# Nanobody design review: a DUF1617 family protein from Vagococcus

The target is a DUF1617 family protein from Vagococcus.

Target sequence: MKISLKNSDLAPIVNLLNKTTAKGRAARAISRFHKIMMAKLSQFQEDEIDTFKEHCVLDENGEVIVSEGGTVTFLDGQTEAGVKAHNELKEEDNVIDLTEFKPFIEFLMNALENSESELNINEMDTLDNLLTKLEELRKEDK

Starting nanobody, numbered sequentially along the chain: DVQLQASGGGSVQAGGSLRLSCVASQNILTSNITGWYRQVPGSQRERVALIHGEKLYYAGSVEGRFTISRDNAKNSIYLQMNNLKPEDSAVYYCRAFHGSIYWGQGTQVTVSS

This is the structural model for those sequences.
């Protein structure tokens, strides 16, 4: 039982889970799925830093200089290559084994469906896409 | 078994209006997520309008022209489509998420220039 998620999907999913409330086994389902997503998000963020170190201005310690607005500055002649490398990284797939999570899939889907949190359009798109992938996974597992 | 039946499609000229209806065989359109999708041959289905709880969501391409509504007493949702454009031509599907995903059979909408 495996789900495929792009690196660019990870942070929106974590944010959606943070806004989702539930009780009992559904709350445990959210918590466990959140831990899985956070582990992947952390790896992606490390890979982002490594990408920026190859293409961006670094400080005296070899760390990427990030402005107060969270932006990086590309080295001369590196903007196109750096943007391309970063976009390629964002589009990379994570294949995640959810076999041990199988008993919680329906509880997670129910909690996401019935969340009373107010979502914006991007969060609604994230919710809809995630529920669609979980349903495909549930159908595929038989 | 659960069934969704969509109707109200047809042919209209650009600038015209249509009203789609979707009726469920069971009480699943009262769920927290229900709405309309559309598909042009050779493309993936795309989200047109959703109801999540009491909040309505629209694709940018239809915002201001389309209105989704729900009648819980009739176990139905509707899509009022105004100021139709040729690019709105598609097969329209209703969908309900109620523990599982249920799709209606499509209804064809054709908008001529």
């Amino acid at each position: 039982m495996k789900i495929s998620l792009k690196n660019s999907d990870l942070a929106p999913i974590v944010n959606l889970l943070n806004k989702t409330t539930a009780k009992g086994r559904a709350a445990r389902a959210i918590s466990r799925f959140h831990k899985i997503m956070m582990a992947k998000l952390s790896q992606f963020q490390e890979d982002e830093i490594d990408t920026f170190k190859e293409h961006c201005v670094l400080d005296e310690n070899g760390e990427v200089i990030v402005s107060e607005g969270g932006t990086v500055t590309f080295l001369d002649g590196q903007t196109e290559a750096g943007v391309k490398a970063h976009n390629e990284l964002k589009e990379e797939d994570n294949v995640i084994d959810l076999t041990e999570f199988k008993p919680f899939i329906e509880f997670l889907m129910n909690a996401l469906e019935n969340s009373e949190s107010e979502l914006n359009i991007n969060e609604m798109d994230t919710l809809d896409n995630l529920l669609t992938k979980l349903e495909e996974l549930r159908k595929e597992d038989k | 078994d659960v069934q969704l039946q969509a109707s109200g499609g047809g042919s209209v000229q650009a600038g015209g209006s249509l009203r789609l209806s979707c009726v469920a065989s069971q009480n699943i359109l009262t769920s927290n997520i229900t709405g309309w999708y559309r598909q042009v041959p050779g493309s993936q289905r795309e989200r047109v309008a959703l109801i999540h709880g009491e909040k309505l969501y629209y694709a940018g391409s239809v915002e201001g022209r389309f209105t989704i509504s729900r009648d819980n007493a009739k176990n139905s949702i509707y899509l009022q489509m105004n100021n139709l454009k040729p690019e709105d031509s598609a097969v329209y599907y209703c969908r309900a998420f109620h523990g599982s995903i249920y799709w209606g059979q499509g209804t064809q909408v054709t908008v001529s220039s």

All structures and outcomes here are computed predictions, and none has been tested by experiment.

## Round 1: His52→Arg

His52, in the binder's CDR2, rests against the target's Leu119 and Met124. Should it become arginine, recognition of the target is predicted to improve, and this design becomes the baseline, the best so far on which further edits are made.

Arg52 keeps those contacts, reaches target Leu127 and hydrogen-bonds to the backbone of Ser115 and Ser117 in a target loop. Binder Ile33 loses its contact with target Glu113. Arginine probably suits the site because its long stem can lie along hydrophobic residues while its tip donates hydrogen bonds to the loop.

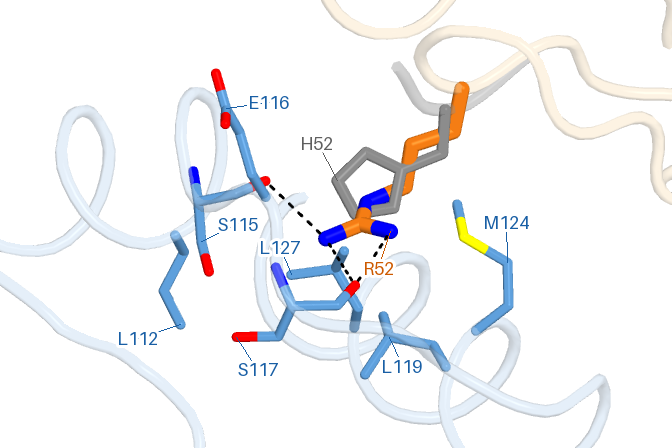
His52→Arg, with the old side chain in gray, the new one in orange and target residues, including Ser115, Ser117, Leu119, Met124 and Leu127, in blue. In every panel, a dashed line is a polar contact in that particular model; the discussion ignores those that don't recur across predictions.

## Round 2: Gly53→Arg

The neighboring CDR2 residue, Gly53, has no lasting contact with the target. The predicted effect of Gly53→Arg on affinity is beneficial, and the edit joins the baseline.

Arg53 lies against target Glu116 and forms a salt bridge with it. Binder Lys55 meanwhile trades a salt bridge with target Glu118 for a hydrogen bond to the backbone of target Leu119. The gain plausibly comes from bringing another positive side chain to an acidic loop.

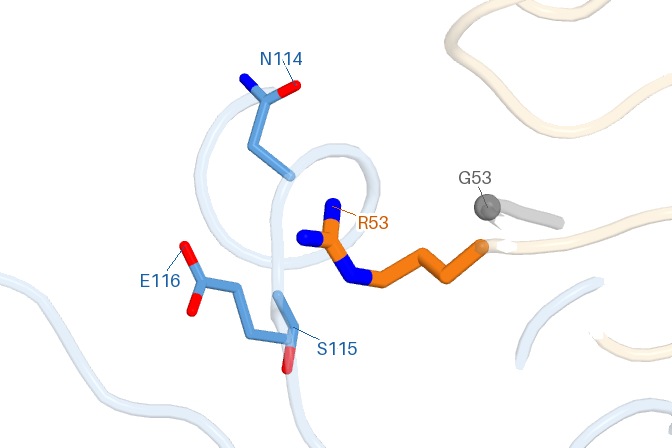
Gly53→Arg beside target Asn114, Ser115 and Glu116.

## Round 3: His98→Lys

His98, in the binder's CDR3, only grazes target Glu113. As far as predicted binding goes, His98→Lys is neutral, and the baseline keeps histidine.

Lysine makes the same marginal contact. A positive charge near a glutamate seems to offer little when no steady pairing forms.

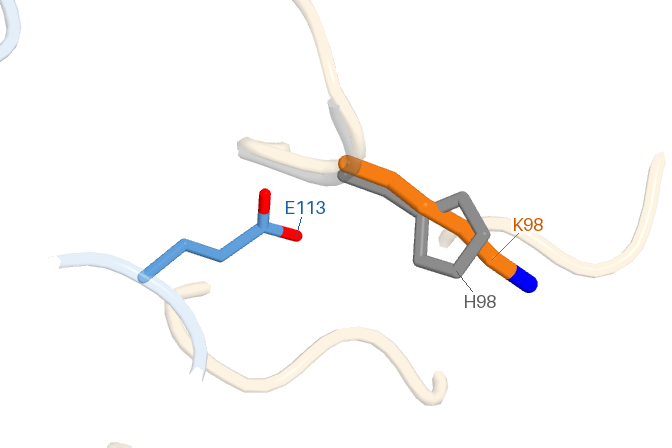
His98→Lys with target Glu113.

## Round 4: Ser100→Thr

Ser100 of CDR3 hydrogen-bonds to target Glu135. In summary, Ser100→Thr is computed to be a neutral change, and it is not carried forward.

Threonine preserves both the hydroxyl group and the bond to Glu135. Its extra methyl group apparently finds nothing useful to do.

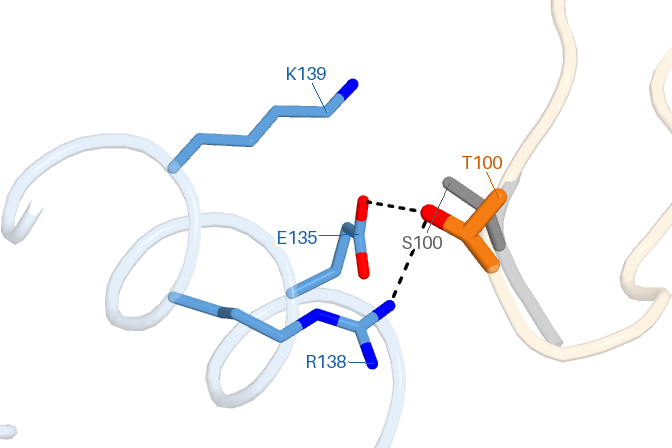
Ser100→Thr near target Glu135, Arg138 and Lys139.

## Round 5: Arg52→Lys

Binder Arg52 bonds to the target backbone at Ser115 and Ser117 and lies along Leu119, Met124 and Leu127. The binder bearing lysine here is predicted to engage the target less tightly than the baseline does, so arginine stays.

Lys52 retains the hydrophobic contacts and the bond to Ser115 but loses the bond to Ser117, while binder Ile33 regains contact with target Glu113. Charge alone appears insufficient: arginine's broad guanidinium group can probably span backbone carbonyls that lysine's amine cannot.

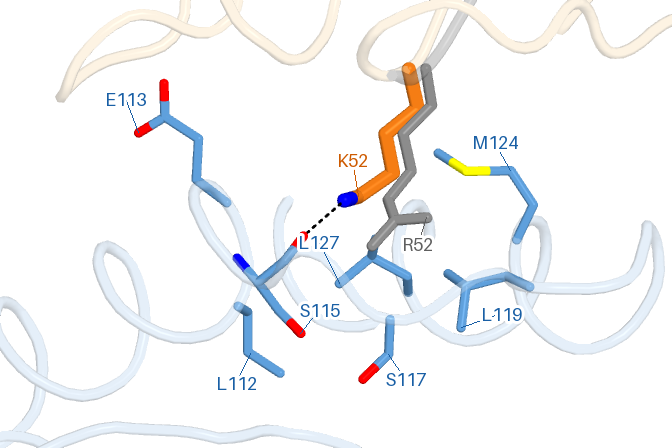
Arg52→Lys among target Ser115, Ser117, Leu119, Met124 and Leu127.

## Round 6: Tyr57→Leu

Tyr57 of CDR2 hydrogen-bonds to the backbone of target Leu119 and sits against target Ile121 and Met124. With leucine in its place, the binder is expected to bind far less readily, and the edit is dropped.

Leu57 still touches Ile121 and Met124, but the backbone bond is gone. Hydrophobic contact alone seems inadequate here, although this edit cannot separate the value of the hydroxyl from that of the aromatic ring.

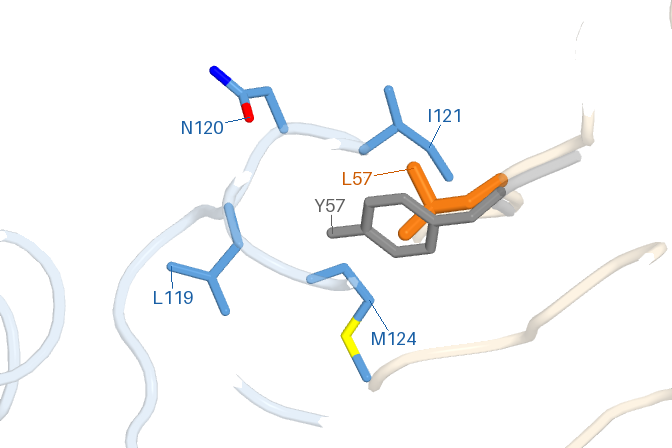
Tyr57→Leu with target Leu119, Asn120, Ile121 and Met124.

## Round 7: Arg52→Gly

Binder Arg52 links the target's loop, at Ser115, Ser117 and Leu119, with its helical residues Met124 and Leu127. Should it become glycine, recognition of the target is predicted to deteriorate sharply. The baseline is unchanged.

The variant cannot be placed reliably on the target, so there are no new contacts to read. Removing the side chain presumably sacrifices packing and hydrogen bonding together, and glycine may also loosen CDR2.

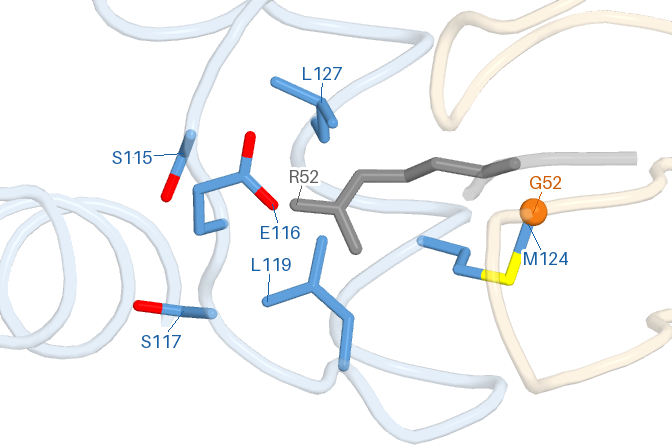
Arg52→Gly with target Ser115, Ser117, Leu119, Met124 and Leu127.

## Round 8: Arg53→Thr

Binder Arg53 leans on target Glu116 and pairs with its charge. The expected effect of Arg53→Thr on affinity is detrimental, so Arg53 is retained.

Thr53 only brushes target Ser115 and Glu116, and binder Lys55 loses its bond to the backbone of target Leu119. Like the original glycine, threonine lacks the reach and charge to pair with Glu116, which likely explains why both trail arginine.

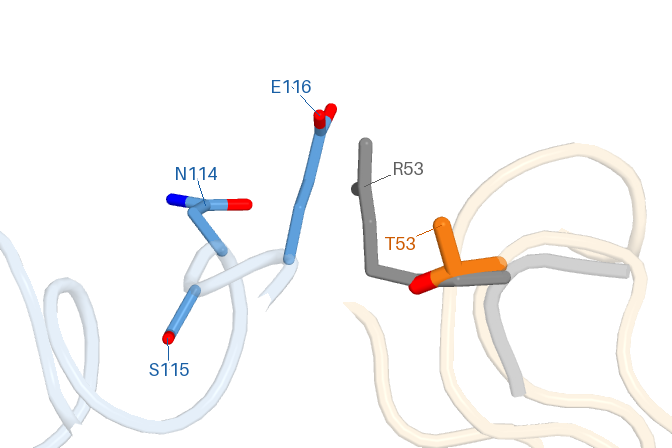
Arg53→Thr beside target Asn114, Ser115 and Glu116.

## Round 9: Arg52→Ile

This edit puts a branched hydrocarbon in place of binder Arg52, which bonds to target Ser115 and Ser117 and contacts Leu119, Met124 and Leu127. The binder bearing Ile52 is modelled as engaging the target less tightly than the baseline does, and it is set aside.

Of those partners, isoleucine keeps only Met124, which binder Arg47 now touches too. The site appears to need length and a polar tip as well as a hydrophobic surface.

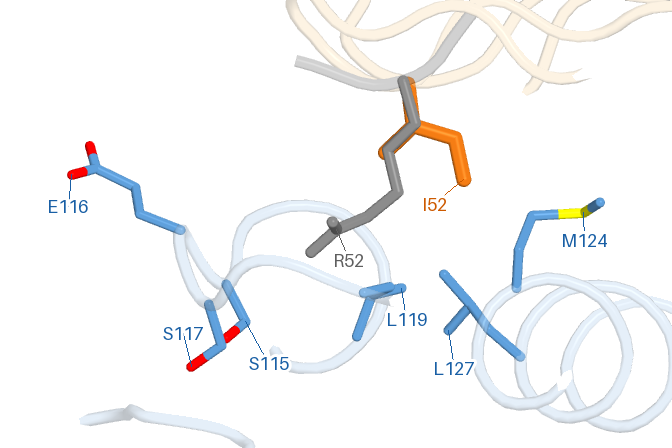
Arg52→Ile among target Ser115, Ser117, Leu119, Met124 and Leu127.

## Round 10: Asn32→Gly + Ile101→Met

Asn32 of CDR1 rests on target Glu113, and Ile101 of CDR3 on target Glu135. As far as predicted binding goes, Asn32→Gly + Ile101→Met is beneficial, and both edits enter the baseline.

Gly32 scarcely reaches Glu113. Met101 lies against target Thr132 as well as Glu135, and its backbone hydrogen-bonds to Glu135. Elsewhere, binder Lys55 recovers its salt bridge with target Glu118, and binder Ser100 loses its bond to Glu135. Flexible methionine may fit the helix surface better, or glycine may let CDR1 settle differently. Neither edit is tried alone, so the credit belongs to the pair.

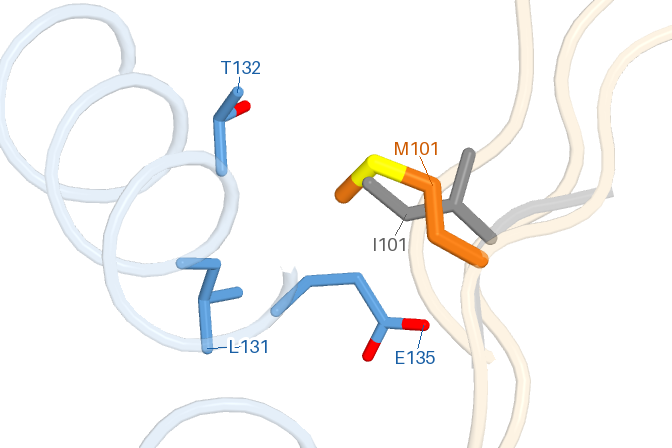
Ile101→Met with target Leu131, Thr132 and Glu135.

## Round 11: Arg95→Ile

Arg95, at the base of CDR3, forms a salt bridge with Asp128 on a target helix. In summary, Arg95→Ile is a large predicted setback, and the baseline keeps arginine.

No dependable bound arrangement emerges for this variant. A likely cause is that Asp128 loses a charged partner within the interface, a role that a short nonpolar side chain cannot fill.

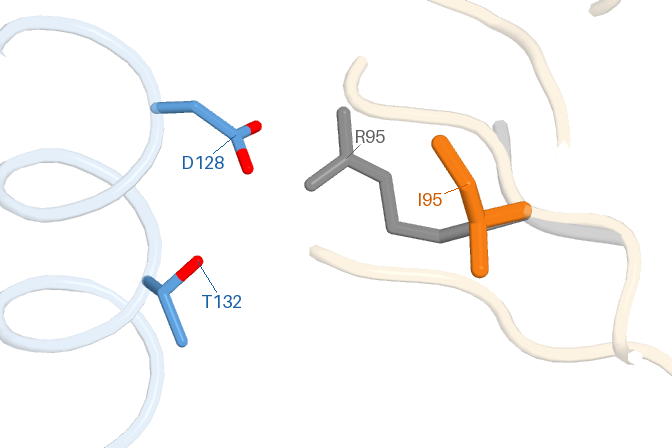
Arg95→Ile, laid onto the earlier design's pose, with target Asp128 and Thr132.

## Round 12: Arg52→Met + Arg95→Tyr

Binder Arg52 holds the target backbone at Ser115 and Ser117 and the hydrophobic residues beside it, while binder Arg95 pairs with target Asp128. The binder bearing methionine and tyrosine at these positions is predicted to engage the target far less tightly than the baseline does. Neither edit is kept.

The modelled placement is too uncertain to yield contacts. Losing both guanidinium groups is a plausible cause, in line with the other replacements at these positions, but the damage cannot be divided between the edits.

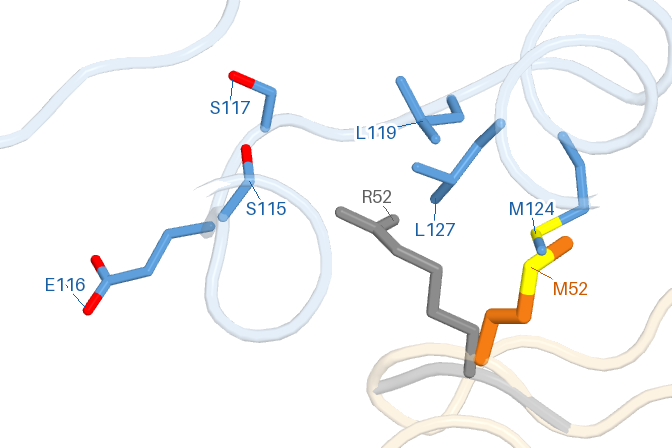
Arg52→Met, laid onto the earlier design's pose, with target Ser115, Ser117, Leu119, Met124 and Leu127.

## Round 13: Leu29→Phe

Leu29 of CDR1 makes no persistent contact with the target. With phenylalanine there, the binder is expected to bind about as before, and the baseline stands.

Phe29 does not engage the target either. Binder Leu50 loses contact with target Asp128, and binder Met101 loses its backbone bond to target Glu135, without evident cost. That bond may therefore not be essential to the gain in round 10.

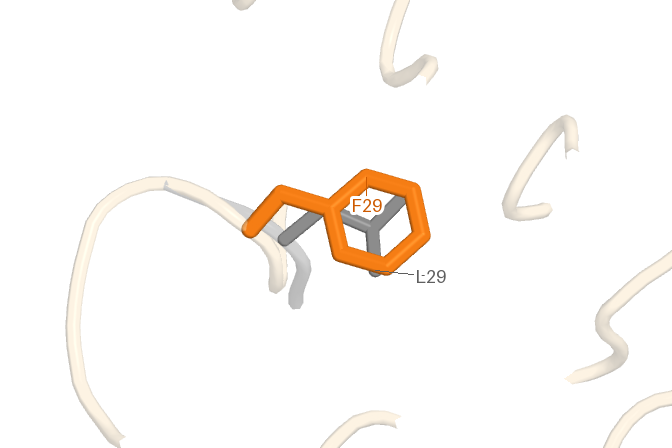
Leu29→Phe, with no target residue near enough to be drawn.

## Round 14: Leu29→Phe + His98→Lys

Binder Leu29 has no regular target partner, and binder His98 just skims target Glu113. Should both edits be made, recognition of the target is predicted to continue essentially unaltered, so neither is adopted.

Phe29 finds no partner, and Lys98 remains at the fringe of Glu113. Combining these peripheral edits gives no sign that they cooperate.

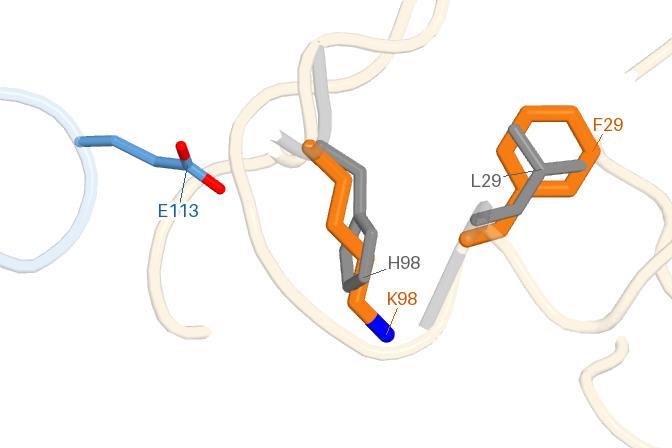
Leu29→Phe + His98→Lys with target Glu113.

## Round 15: His98→Lys

Binder His98, still in faint contact with target Glu113, is now changed alone on the baseline that carries Gly32 and Met101. No appreciable effect on affinity is expected, and histidine stays.

Lysine again only grazes Glu113. As in round 3, the likely reason is that its charge never settles into a salt bridge.

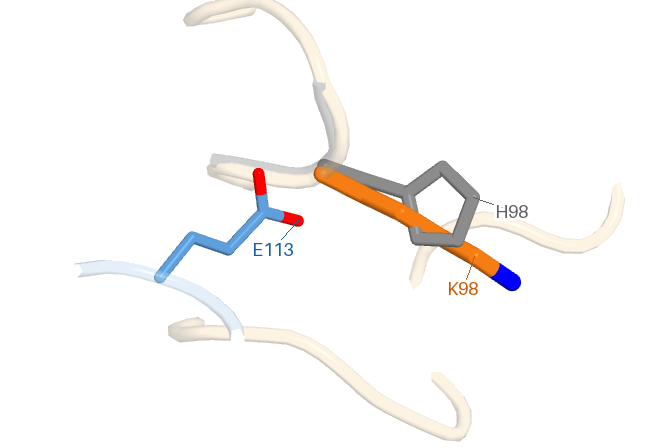
His98→Lys beside target Glu113.

## Round 16: Ser31→Asn

Ser31 of CDR1 has no sustained contact with the target. As far as modelled binding goes, Ser31→Asn is neutral, and it is not taken up.

Asn31 gains no contact. Its amide could donate and accept hydrogen bonds, but the target seems to be out of reach.

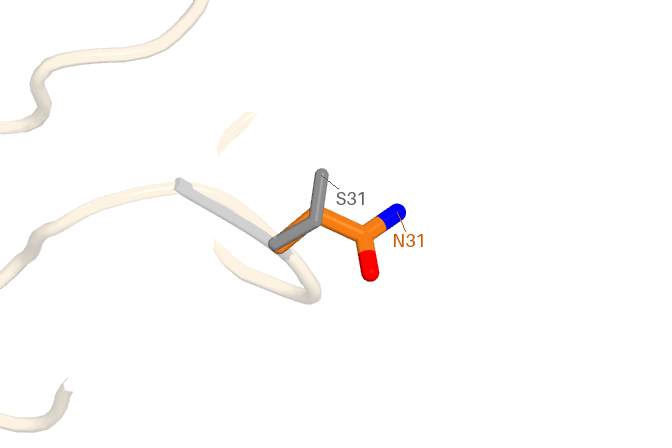
Ser31→Asn, with no target residue close enough to show.

## Round 17: Ile28→Val

Ile28, also in CDR1, lies outside the interface. In summary, Ile28→Val is predicted to be a neutral change, and the baseline keeps isoleucine.

Valine likewise forms no steady contact, so trimming a carbon here probably alters nothing that the target meets.

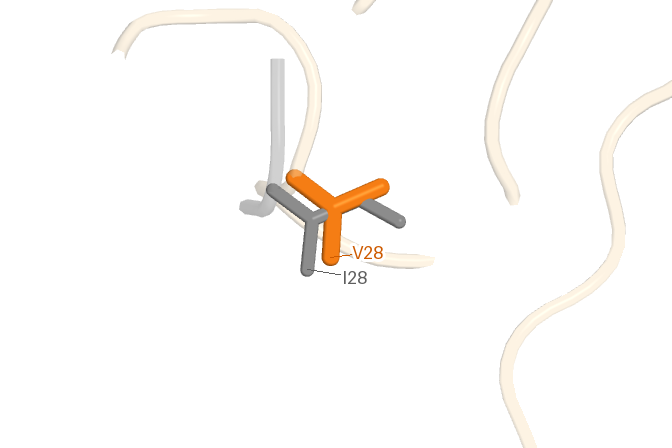
Ile28→Val, with no target residue within drawing distance.

## The final design

The best design overall carries Asn32→Gly + His52→Arg + Gly53→Arg + Ile101→Met. It is predicted to bind far better than the starting nanobody, though confidence in its modelled interface is only moderate.

Final sequence: DVQLQASGGGSVQAGGSLRLSCVASQNILTSGITGWYRQVPGSQRERVALIRREKLYYAGSVEGRFTISRDNAKNSIYLQMNNLKPEDSAVYYCRAFHGSMYWGQGTQVTVSS

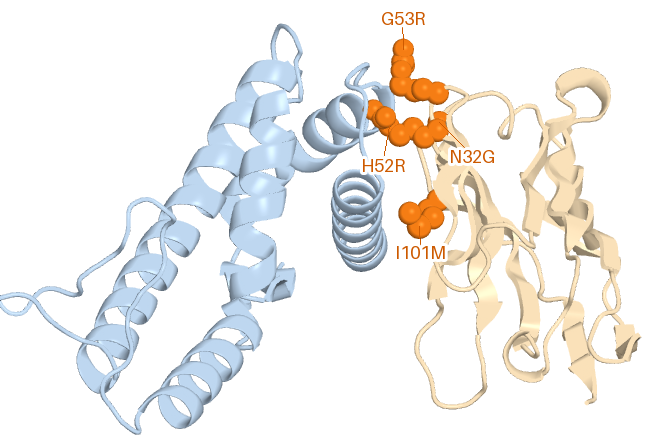
The whole final complex, with the target in pale blue, the binder in pale orange and the side chains that differ from the start as orange spheres.

## What this target wants from a binder

The predictions favor a binder that meets the target's acidic surface with well-placed positive side chains, covers the hydrophobic patch around Met124 and hydrogen-bonds to the backbone of the loop from Ser115 to Asn120.

In CDR2, they favor arginine at position 52, where it combines packing with backbone bonds and outperforms histidine, lysine, isoleucine and glycine. Arginine is also preferred at 53, next to target Glu116, although the final model shows packing there without the earlier salt bridge. Position 57 strongly favors tyrosine over leucine, probably because it bonds to the backbone of target Leu119 while covering Ile121 and Met124.

In CDR3, they favor keeping Arg95 opposite target Asp128. Met101, against target Thr132 and Glu135, is supported only in combination with binder Gly32.

Other binder residues contribute to the final model but are untested. Tyr37 and Arg47 make polar contacts around target Asp128, Ile33 and Leu50 help cover target Met124, and Lys55 pairs with target Glu118. Phe97 sits on target Met109, Glu113 and Leu131, and the backbone of Gly99 bonds to target Glu113 and Arg138.

The predictions argue against shortening or neutralizing the arginines at binder positions 52, 53 and 95, and against exchanging Tyr57 for a purely aliphatic side chain. They show little to gain from the edits tried at 28, 29, 31, 98 and 100, which either stay at the margins of the interface or reproduce a contact already present.